# Design review: a minibinder for a Bacteroidales nucleotidyltransferase

The starting design is a 66-residue minibinder that lays its third strand and second helix against a nucleotidyltransferase from Bacteroidales. All structures and effects on binding described here are computed, and none has been measured.

Target sequence: MDRYQIIRIIHDYMSRKPVLKAWIFGSFARGEEKAQSDIDILFVPDFEHGSFTLLTHGGMYEDLKQLLGREVDLVVDGSLRPYAQESVERDKILVYERAS

Starting binder sequence: GRRRRDDYYGRVEFYDRRTGEYVEVDVEDDSSLEDLKEIVEEFGDSLYVLSSNSEISRRVRELLRQ

The predicted pose of the binder on its target:
């Protein structure tokens, strides 16, 4: 599965979920990933037009892991620790944004 | 399972839509994971997730699906 296919899978998946925006970040976004690297995904939940519960988050993790065939780190926007925020903001790449 | 302690360590933060309050739960072991499962089972529809890690969320979902 190449990089384009991975990004397209994430985009299409997030379009069917209570998500406003999603990015990849970390080594995958920088093109520095190794064969076993996790795919780091940051996203903004849609709290207004759907329930975003712990079960929703867990289900999205399982779905993405199965669709991508590799481990993911599925991070809610705003939950990053301060020391990580600057580098993530610098390197993140938008892969989905809901049309409004 | 139990041997994946780094998968269960973390803090989950919620916004409770019914009360307007923020709720934090520290998950450090199987006992605190069970406590979180019970909270979600009883109040889950009102608790919007502000912060969680993927393994905590997966484990609670698994425990509640039976």
């Amino acid at each position: 599965m190449d990089r384009y296919q991975i990004i397209r899978i994430i985009h299409d998946y997030m379009s069917r979920k209570p998500v406003l925006k999603a990015w990849i970040f970390g080594s995958f976004a920088r093109g520095e990933e190794k064969a076993q690297s996790d795919i780091d995904i940051l996203f903004v939940p849609d709290f207004e037009h759907g329930s975003f519960t712990l079960l929703t988050h867990g289900g999205m993790y399982e779905d993405l892991k199965q669709l991508l065939g590799r481990e993911v780190d599925l991070v809610v926007d705003g939950s990053l620790r301060p020391y990580a925020q600057e580098s993530v903001e610098r390197d993140k790449i938008l892969v989905y944004e809901r049309a409004s | 399972g139990r041997r994946r302690r780094d998968d269960y360590y973390g803090r989950v933060e919620f916004y409770d839509r019914r009360t307007g309050e923020y709720v934090e739960v520290d998950v450090e072991d199987d006992s605190s994971l069970e406590d979180l499962k019970e909270i979600v089972e009883e109040f889950g529809d009102s608790l919007y997730v502000l912060s969680s890690n993927s393994e905590i969320s997966r484990r609670v979902r698994e425990l509640l699906r039976q």

The binder's third strand follows a target loop, with Val49 hydrogen-bonded backbone to backbone with target Phe52, and Tyr48 and Leu50 against target Phe47. Binder Phe14, Leu36, Val40, Val49, Ser57 and Val60 surround target Leu54. The second helix also carries Arg58, Arg61 and Leu64 along the target's helical surface from Leu55 to Glu62.

Each variant is made from, and compared with, the best design so far, called the reference.

## 1. Leu36Phe and Val40Gln

Together, Leu36Phe and Val40Gln sharply reduce predicted affinity for the target. In the reference, both first-helix residues touch target Leu54, and Val40 also reaches target Leu55. The variant has no reliable bound arrangement. A bulky ring could crowd this greasy patch and a polar amide could match it poorly, but their effects cannot be separated.

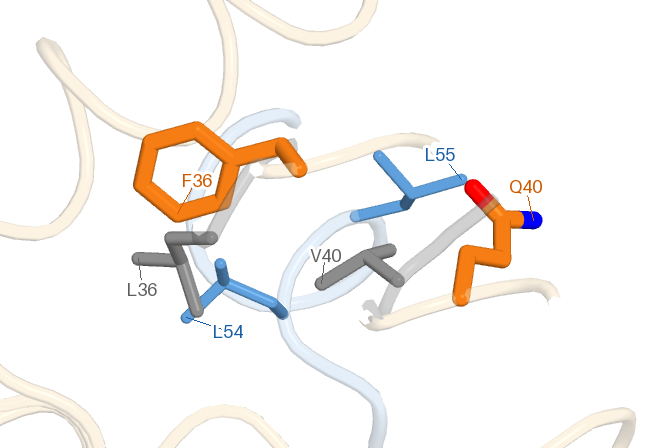
Leu36Phe and Val40Gln are laid onto the reference pose near target Leu54 and Leu55, with old side chains gray, new ones orange and target residues blue. Each close-up shows one of several predicted models, with close polar atoms joined by dashes; the description keeps to bonds found in a majority of the models.

## 2. Leu50Phe and Val60Ser

With Leu50Phe and Val60Ser, predicted binding drops steeply. Binder Leu50 rests against target Phe47, and Val60 helps cover target Leu54. The variant cannot be placed with confidence, perhaps because phenylalanine needs more room or because serine withdraws nonpolar cover.

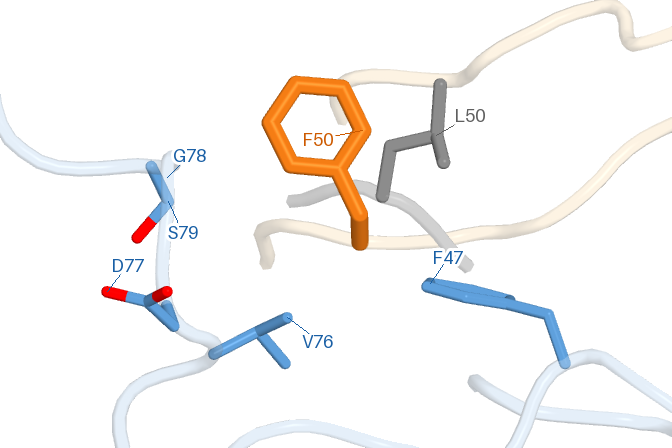
Leu50Phe is shown with target Phe47 and the stretch from Val76 to Ser79.

## 3. Tyr48His and Val49Trp

Against the reference, Tyr48His with Val49Trp likely loses on binding, and by a wide margin. Binder Tyr48 touches target Phe47 and Ser51 and hydrogen-bonds to the Phe47 backbone, while Val49 fits against target Phe52, Thr53 and Leu54. No dependable complex emerges. Tryptophan may be too large for the valine's place, though the histidine could also contribute.

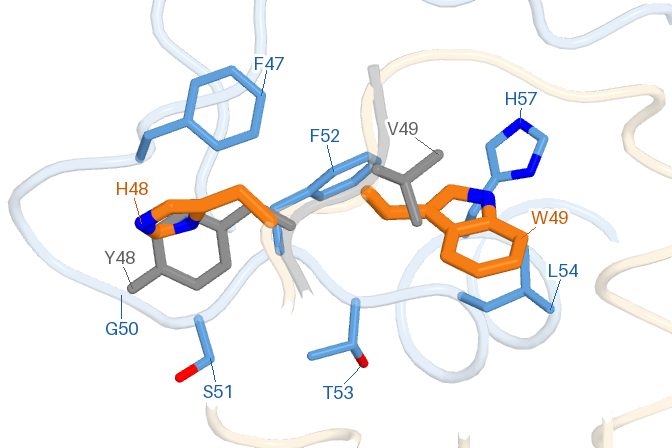
Tyr48His and Val49Trp are overlaid on the reference pose beside target Phe47, Ser51, Phe52 and Leu54.

## 4. Val40Leu and Ser57Ile

If you make Val40Leu and Ser57Ile in this binder, computed binding falls heavily. Val40 meets target Leu54 and Leu55. Ser57, on the second helix, sits against target Leu54 and hydrogen-bonds to target His57. Both swaps add bulk, and isoleucine cannot make that bond, either of which could explain why the docking becomes uncertain.

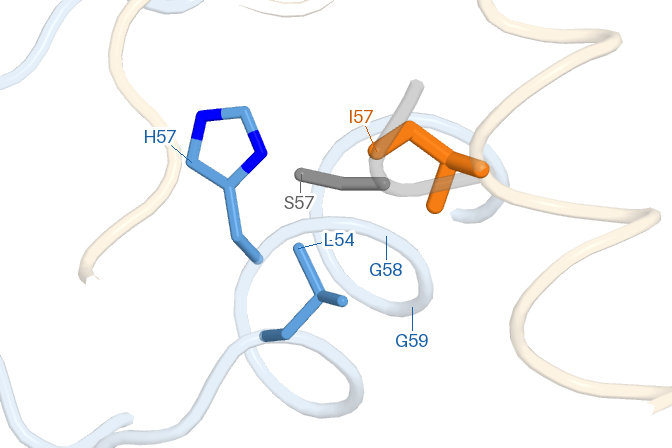
Ser57Ile appears with target Leu54, His57, Gly58 and Gly59.

## 5. Tyr48Ile

The Tyr48Ile swap greatly reduces predicted affinity, and the variant has no trustworthy placement. Isoleucine offers nothing to replace the tyrosine's contact with the polar backbone of target Phe47. A branched, wholly nonpolar side chain seems ill suited to a strand position facing that backbone and the hydroxyl of target Ser51.

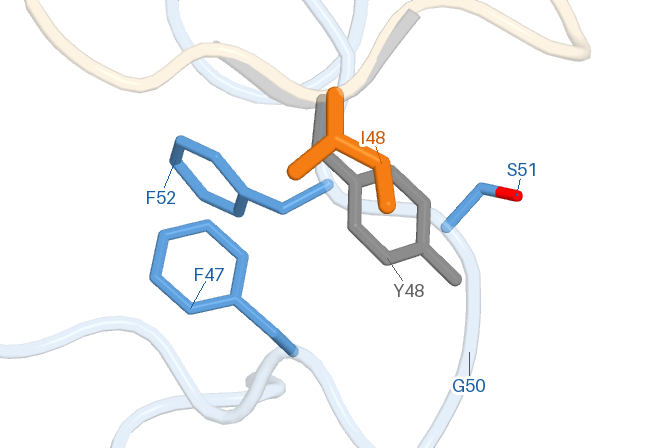
Tyr48Ile is shown beside target Phe47, Gly50, Ser51 and Phe52.

## 6. Ser57Asp

With Ser57Asp alone, modelled binding goes far down and the complex is left unresolved. Aspartate can accept a hydrogen bond from target His57, but it is larger than serine and brings a charge up against target Leu54. Taken with the isoleucine variant, this suggests a tight site that favors a small, neutral side chain.

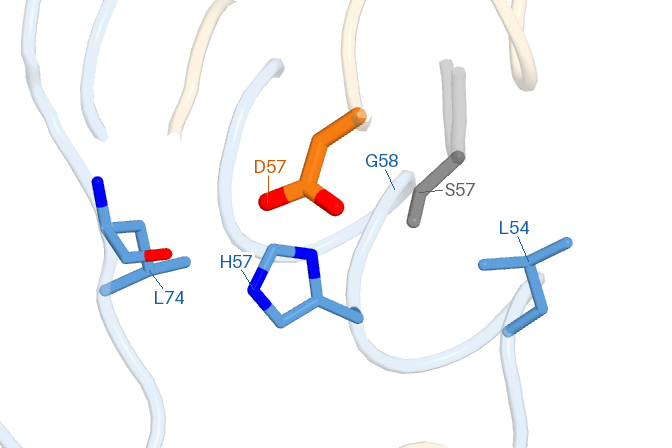
Ser57Asp is drawn among target Leu54, His57, Gly58 and Leu74.

## 7. Asn53Pro

Against the reference, Asn53Pro likely wins on binding, and by a wide margin. This residue lies in the loop between the binder's third strand and second helix, and it only grazes target His57 before and after the swap, so contacts do not explain the gain. Proline restricts the backbone and may hold strand and helix in a favorable arrangement. This variant becomes the reference.

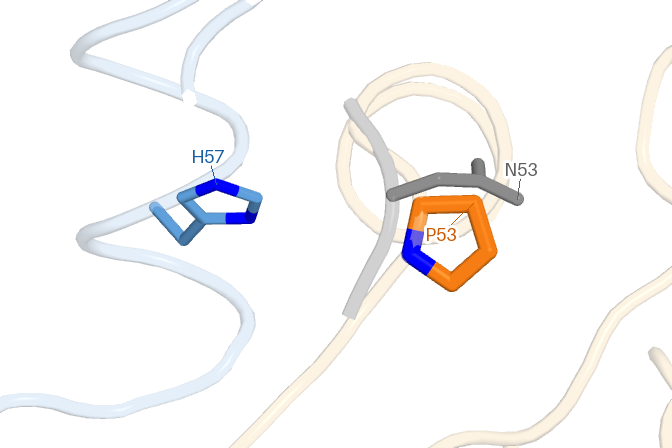
Asn53Pro is shown near target His57.

## 8. Tyr48Gln and Arg58Tyr

If you make Tyr48Gln and Arg58Tyr, predicted binding goes up. Binder Gln48 stays against target Phe47 but gives up the hydrogen bond to its backbone. Tyr58 keeps the arginine's contacts with target Tyr61 and Glu62, shedding both a salt bridge to that glutamate and a like-charge approach to target Lys65.

Elsewhere, binder Asp45 gains a backbone hydrogen bond to target Ser51, while binder Glu55 comes close to the similarly charged target Glu71. A neutral ring may suit this mixed-charge surface, though neither swap can be credited alone. Both are carried forward.

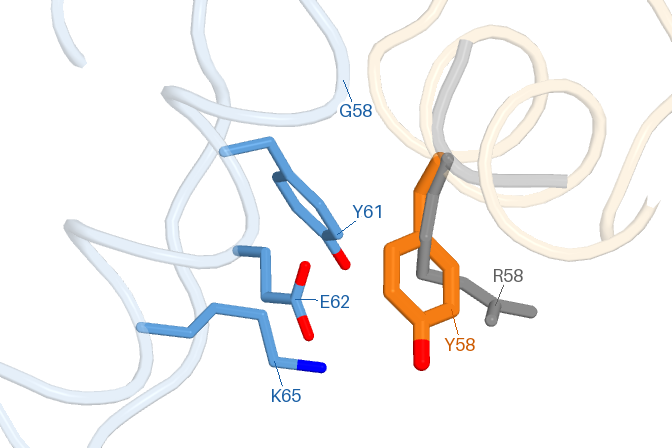
Arg58Tyr appears with target Gly58, Tyr61, Glu62 and Lys65.

## 9. Val49Asn

The Val49Asn swap severely reduces predicted affinity, leaving no credible docking. Asparagine retains the backbone groups that pair with target Phe52, but puts an amide where valine meets target Phe52, Thr53 and Leu54. The pairing probably depends on a nonpolar, strand-favoring side chain to support it.

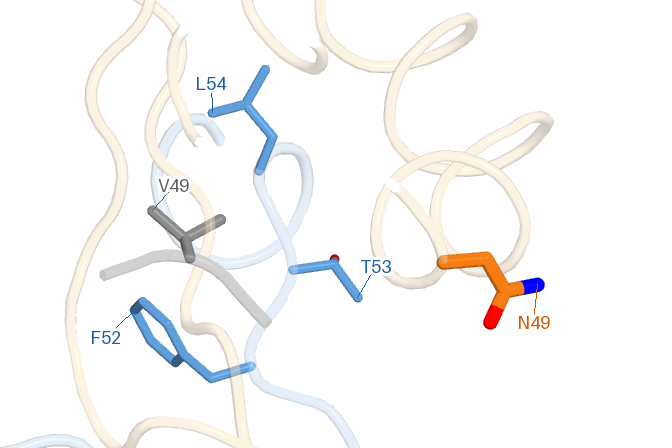
Val49Asn is laid onto the reference pose next to target Phe52, Thr53 and Leu54.

## 10. Val49Ala

With Val49Ala, computed binding also falls a long way, and the binder's position is uncertain. Alanine is nonpolar, but it fills less of the space beside target Phe52 and Leu54 and favors strands less. Alongside the tryptophan and asparagine variants, this suggests that valine's size and shape matter as well as its greasiness.

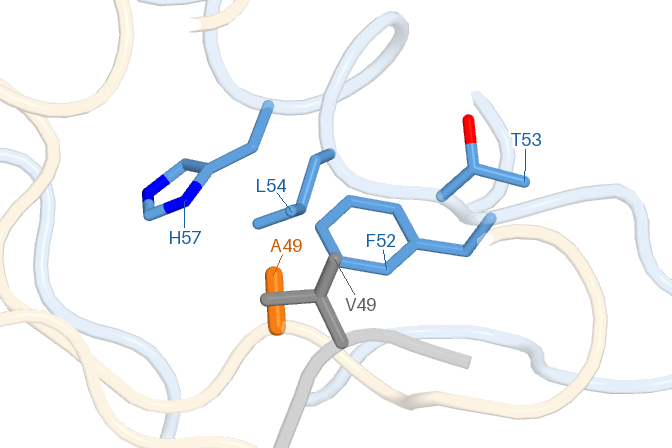
Val49Ala is shown with target Phe52, Thr53, Leu54 and His57.

## 11. Gly44Val and Leu64Met

Against the reference, Gly44Val with Leu64Met likely ties on binding. On the binder's first helix, Val44 makes real contact with target Thr53, which glycine only brushes, and on the second, Met64 keeps the leucine's contact with target Leu55. However, the backbone hydrogen bonds from binder Asp45 and Val49 disappear, as does Leu50's contact with target Phe47. The gain and losses may cancel, and neither swap is kept.

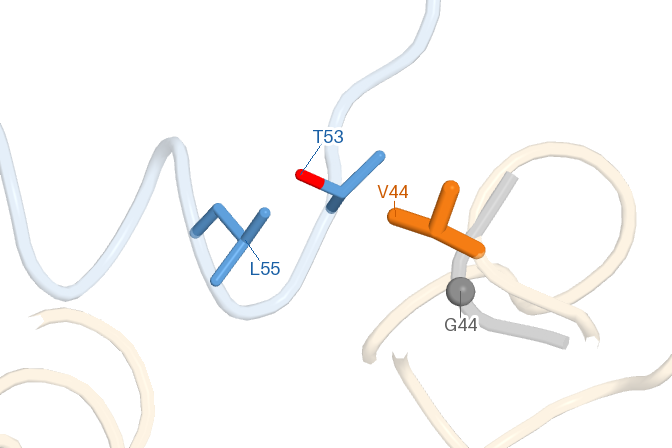
Gly44Val is drawn near target Thr53 and Leu55.

## 12. Leu36Phe and Asp45Tyr

If you make Leu36Phe and Asp45Tyr, predicted binding drops sharply. Binder Leu36 touches target Leu54, and Asp45 reaches target Ser51 through a backbone hydrogen bond that tyrosine could in principle keep. The variant yields no convincing complex. Phe36 has now appeared in two heavy losses, which hints at crowding, but it is not tested alone.

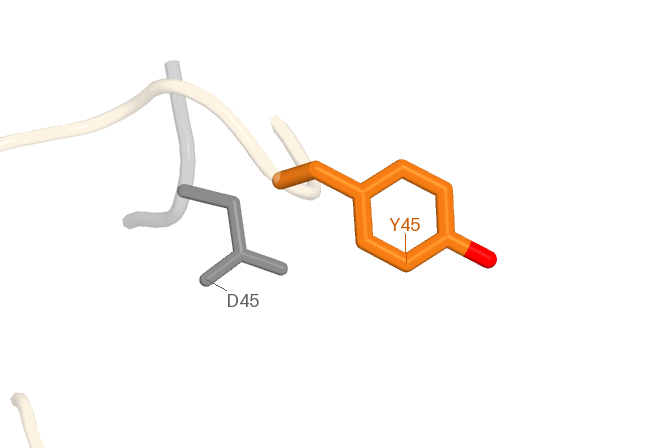
Asp45Tyr is overlaid on the reference pose, with no target residue close enough to be drawn.

## 13. Leu50Phe and Ser51Pro

The Leu50Phe and Ser51Pro swaps greatly reduce modelled affinity, and no binding mode is well defined. Binder Leu50 leans on target Phe47, while binder Ser51 only skims target Ser79. Proline removes a backbone NH and could distort the strand. Phe50 also appears in variant 2, so either swap may be responsible.

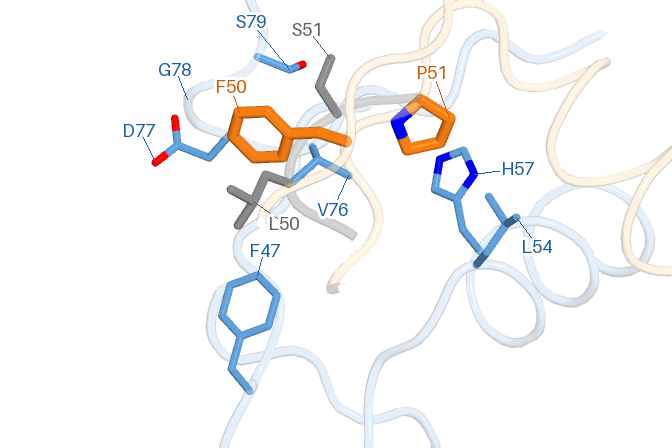
Leu50Phe and Ser51Pro are shown with target Phe47, Leu54, His57 and Val76 to Ser79.

## 14. Leu36Asn

With Leu36Asn, predicted binding goes far down and the binder finds no dependable seat. A shorter, polar side chain replaces part of the nonpolar wall around target Leu54. It may weaken that contact, the binder's own core, or both. With the phenylalanine variants, this points to a preference for a medium aliphatic residue.

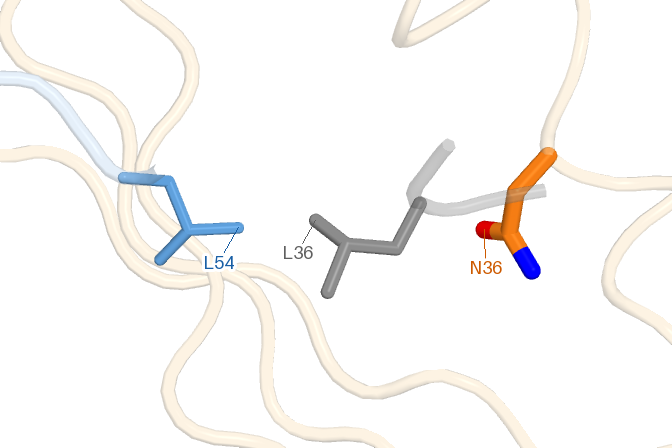
Leu36Asn is laid onto the reference pose beside target Leu54.

## 15. Glu55Tyr and Ser57Phe

Against the reference, Glu55Tyr with Ser57Phe likely loses heavily on binding. Replacing binder Glu55 should relieve repulsion from target Glu71, but phenylalanine removes Ser57's hydrogen bond to target His57 and adds a ring beside target Leu54. The resulting placement is unreliable. Crowding at binder position 57 would fit the other swaps there, though the tyrosine's part is unknown.

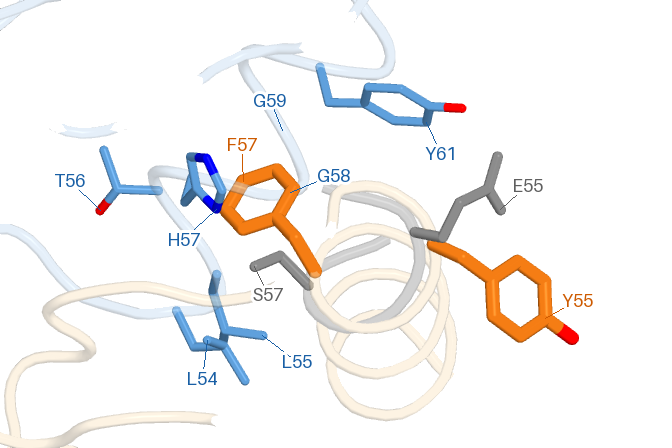
Glu55Tyr and Ser57Phe are overlaid on the reference pose along target Leu54 to Gly59 and Tyr61.

## 16. Arg61Leu

If you make Arg61Leu in this binder, computed binding goes up. In the reference, Arg61 lies across target Leu55, Gly58 and Gly59 and forms a salt bridge with target Glu62. Leucine keeps only the Leu55 and Gly58 contacts. Glycine leaves a flat, open patch on the target helix, and a compact nonpolar side chain may cover it well enough to outweigh the lost charge pair. Leu61 joins the reference.

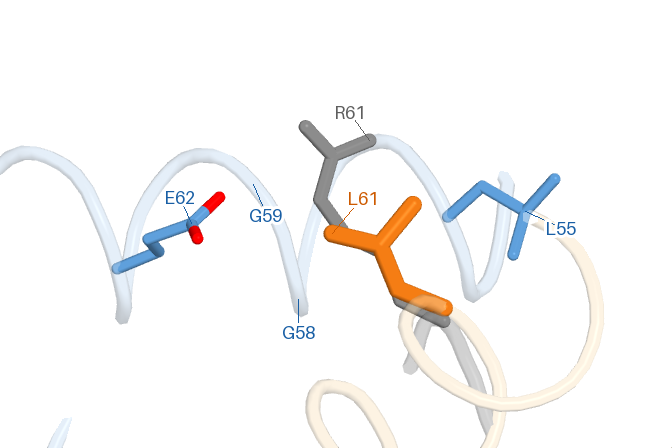
Arg61Leu appears with target Leu55, Gly58, Gly59 and Glu62.

## 17. Gln48Asp and Ser52Ala

The Gln48Asp and Ser52Ala swaps enhance predicted affinity. Binder Asp48 keeps the contact with target Phe47, now touches target Ser51, and hydrogen-bonds to both that serine and the backbone of target Phe52. Binder Ala52, like the serine before it, only brushes target Leu54, His57 and Leu74.

Elsewhere, binder Arg17 gains a hydrogen bond to the backbone of target Gly50, Ser54 regains one to the backbone of target Leu74, and Glu55 meets target Tyr61. A short carboxylate plausibly suits the target loop's hydrogen-bond donors, though its effect is not isolated. Both swaps are kept.

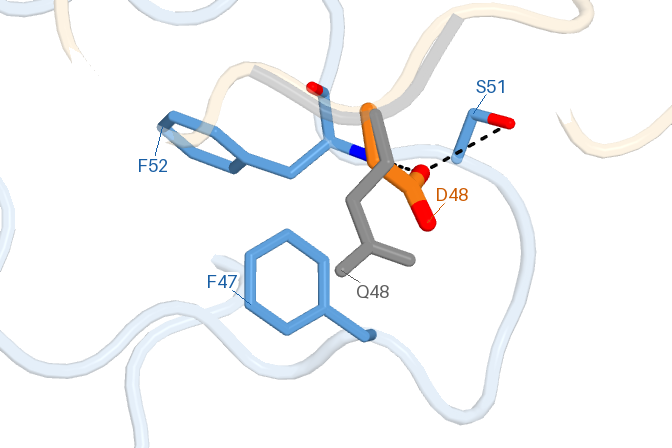
Gln48Asp is shown with target Phe47, Ser51 and Phe52.

## The final design

Variant 17 is the best overall, with a confidently modelled interface and far better predicted binding than the start. Its net changes are Tyr48Asp, Ser52Ala, Asn53Pro, Arg58Tyr and Arg61Leu.

Final binder sequence: GRRRRDDYYGRVEFYDRRTGEYVEVDVEDDSSLEDLKEIVEEFGDSLDVLSAPSEISYRVLELLRQ

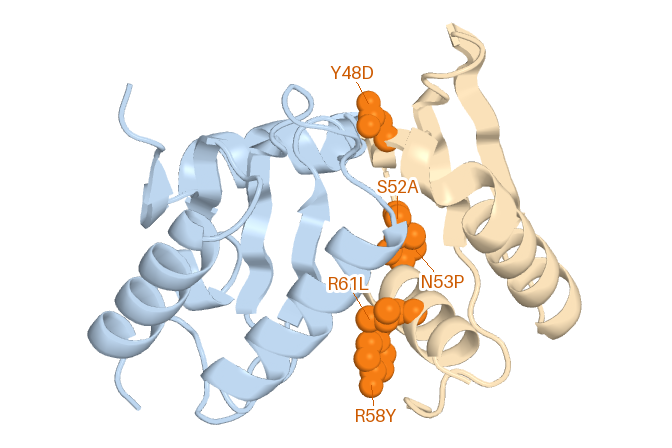
The final complex shows the target in pale blue and the binder in pale orange, with side chains that differ from the start as orange spheres.

## What this target wants

The predictions favor a close-fitting nonpolar pocket around target Leu54 and Leu55, supplied by binder Phe14, Leu36, Val40, Val49, Val60, Leu61 and Leu64. Val49 and Leu36 have the clearest support from single swaps. Binder position 57 is best left as a small, neutral serine that hydrogen-bonds to target His57.

Along the target loop from Phe47 to Phe52, they favor polar partners, with Asp48 at the center and help from binder Arg17 and Asp45. They also favor proline at binder position 53, which hardly contacts the target. On the target helix, the best design uses leucine over Gly58 and tyrosine against Tyr61, and leaves the salt bridge with Glu62 to binder Arg65. Binder Glu55 and Glu62 remain near target Glu71 and Glu62 respectively, and neither repulsion is tested alone.

The predictions argue against polar residues at binder positions 36 and 49, shrinking Val49, charging Ser57 and placing isoleucine at 48. Extra bulk at binder positions 36, 49, 50 and 57 also looks unfavorable, though that evidence comes mostly from paired swaps.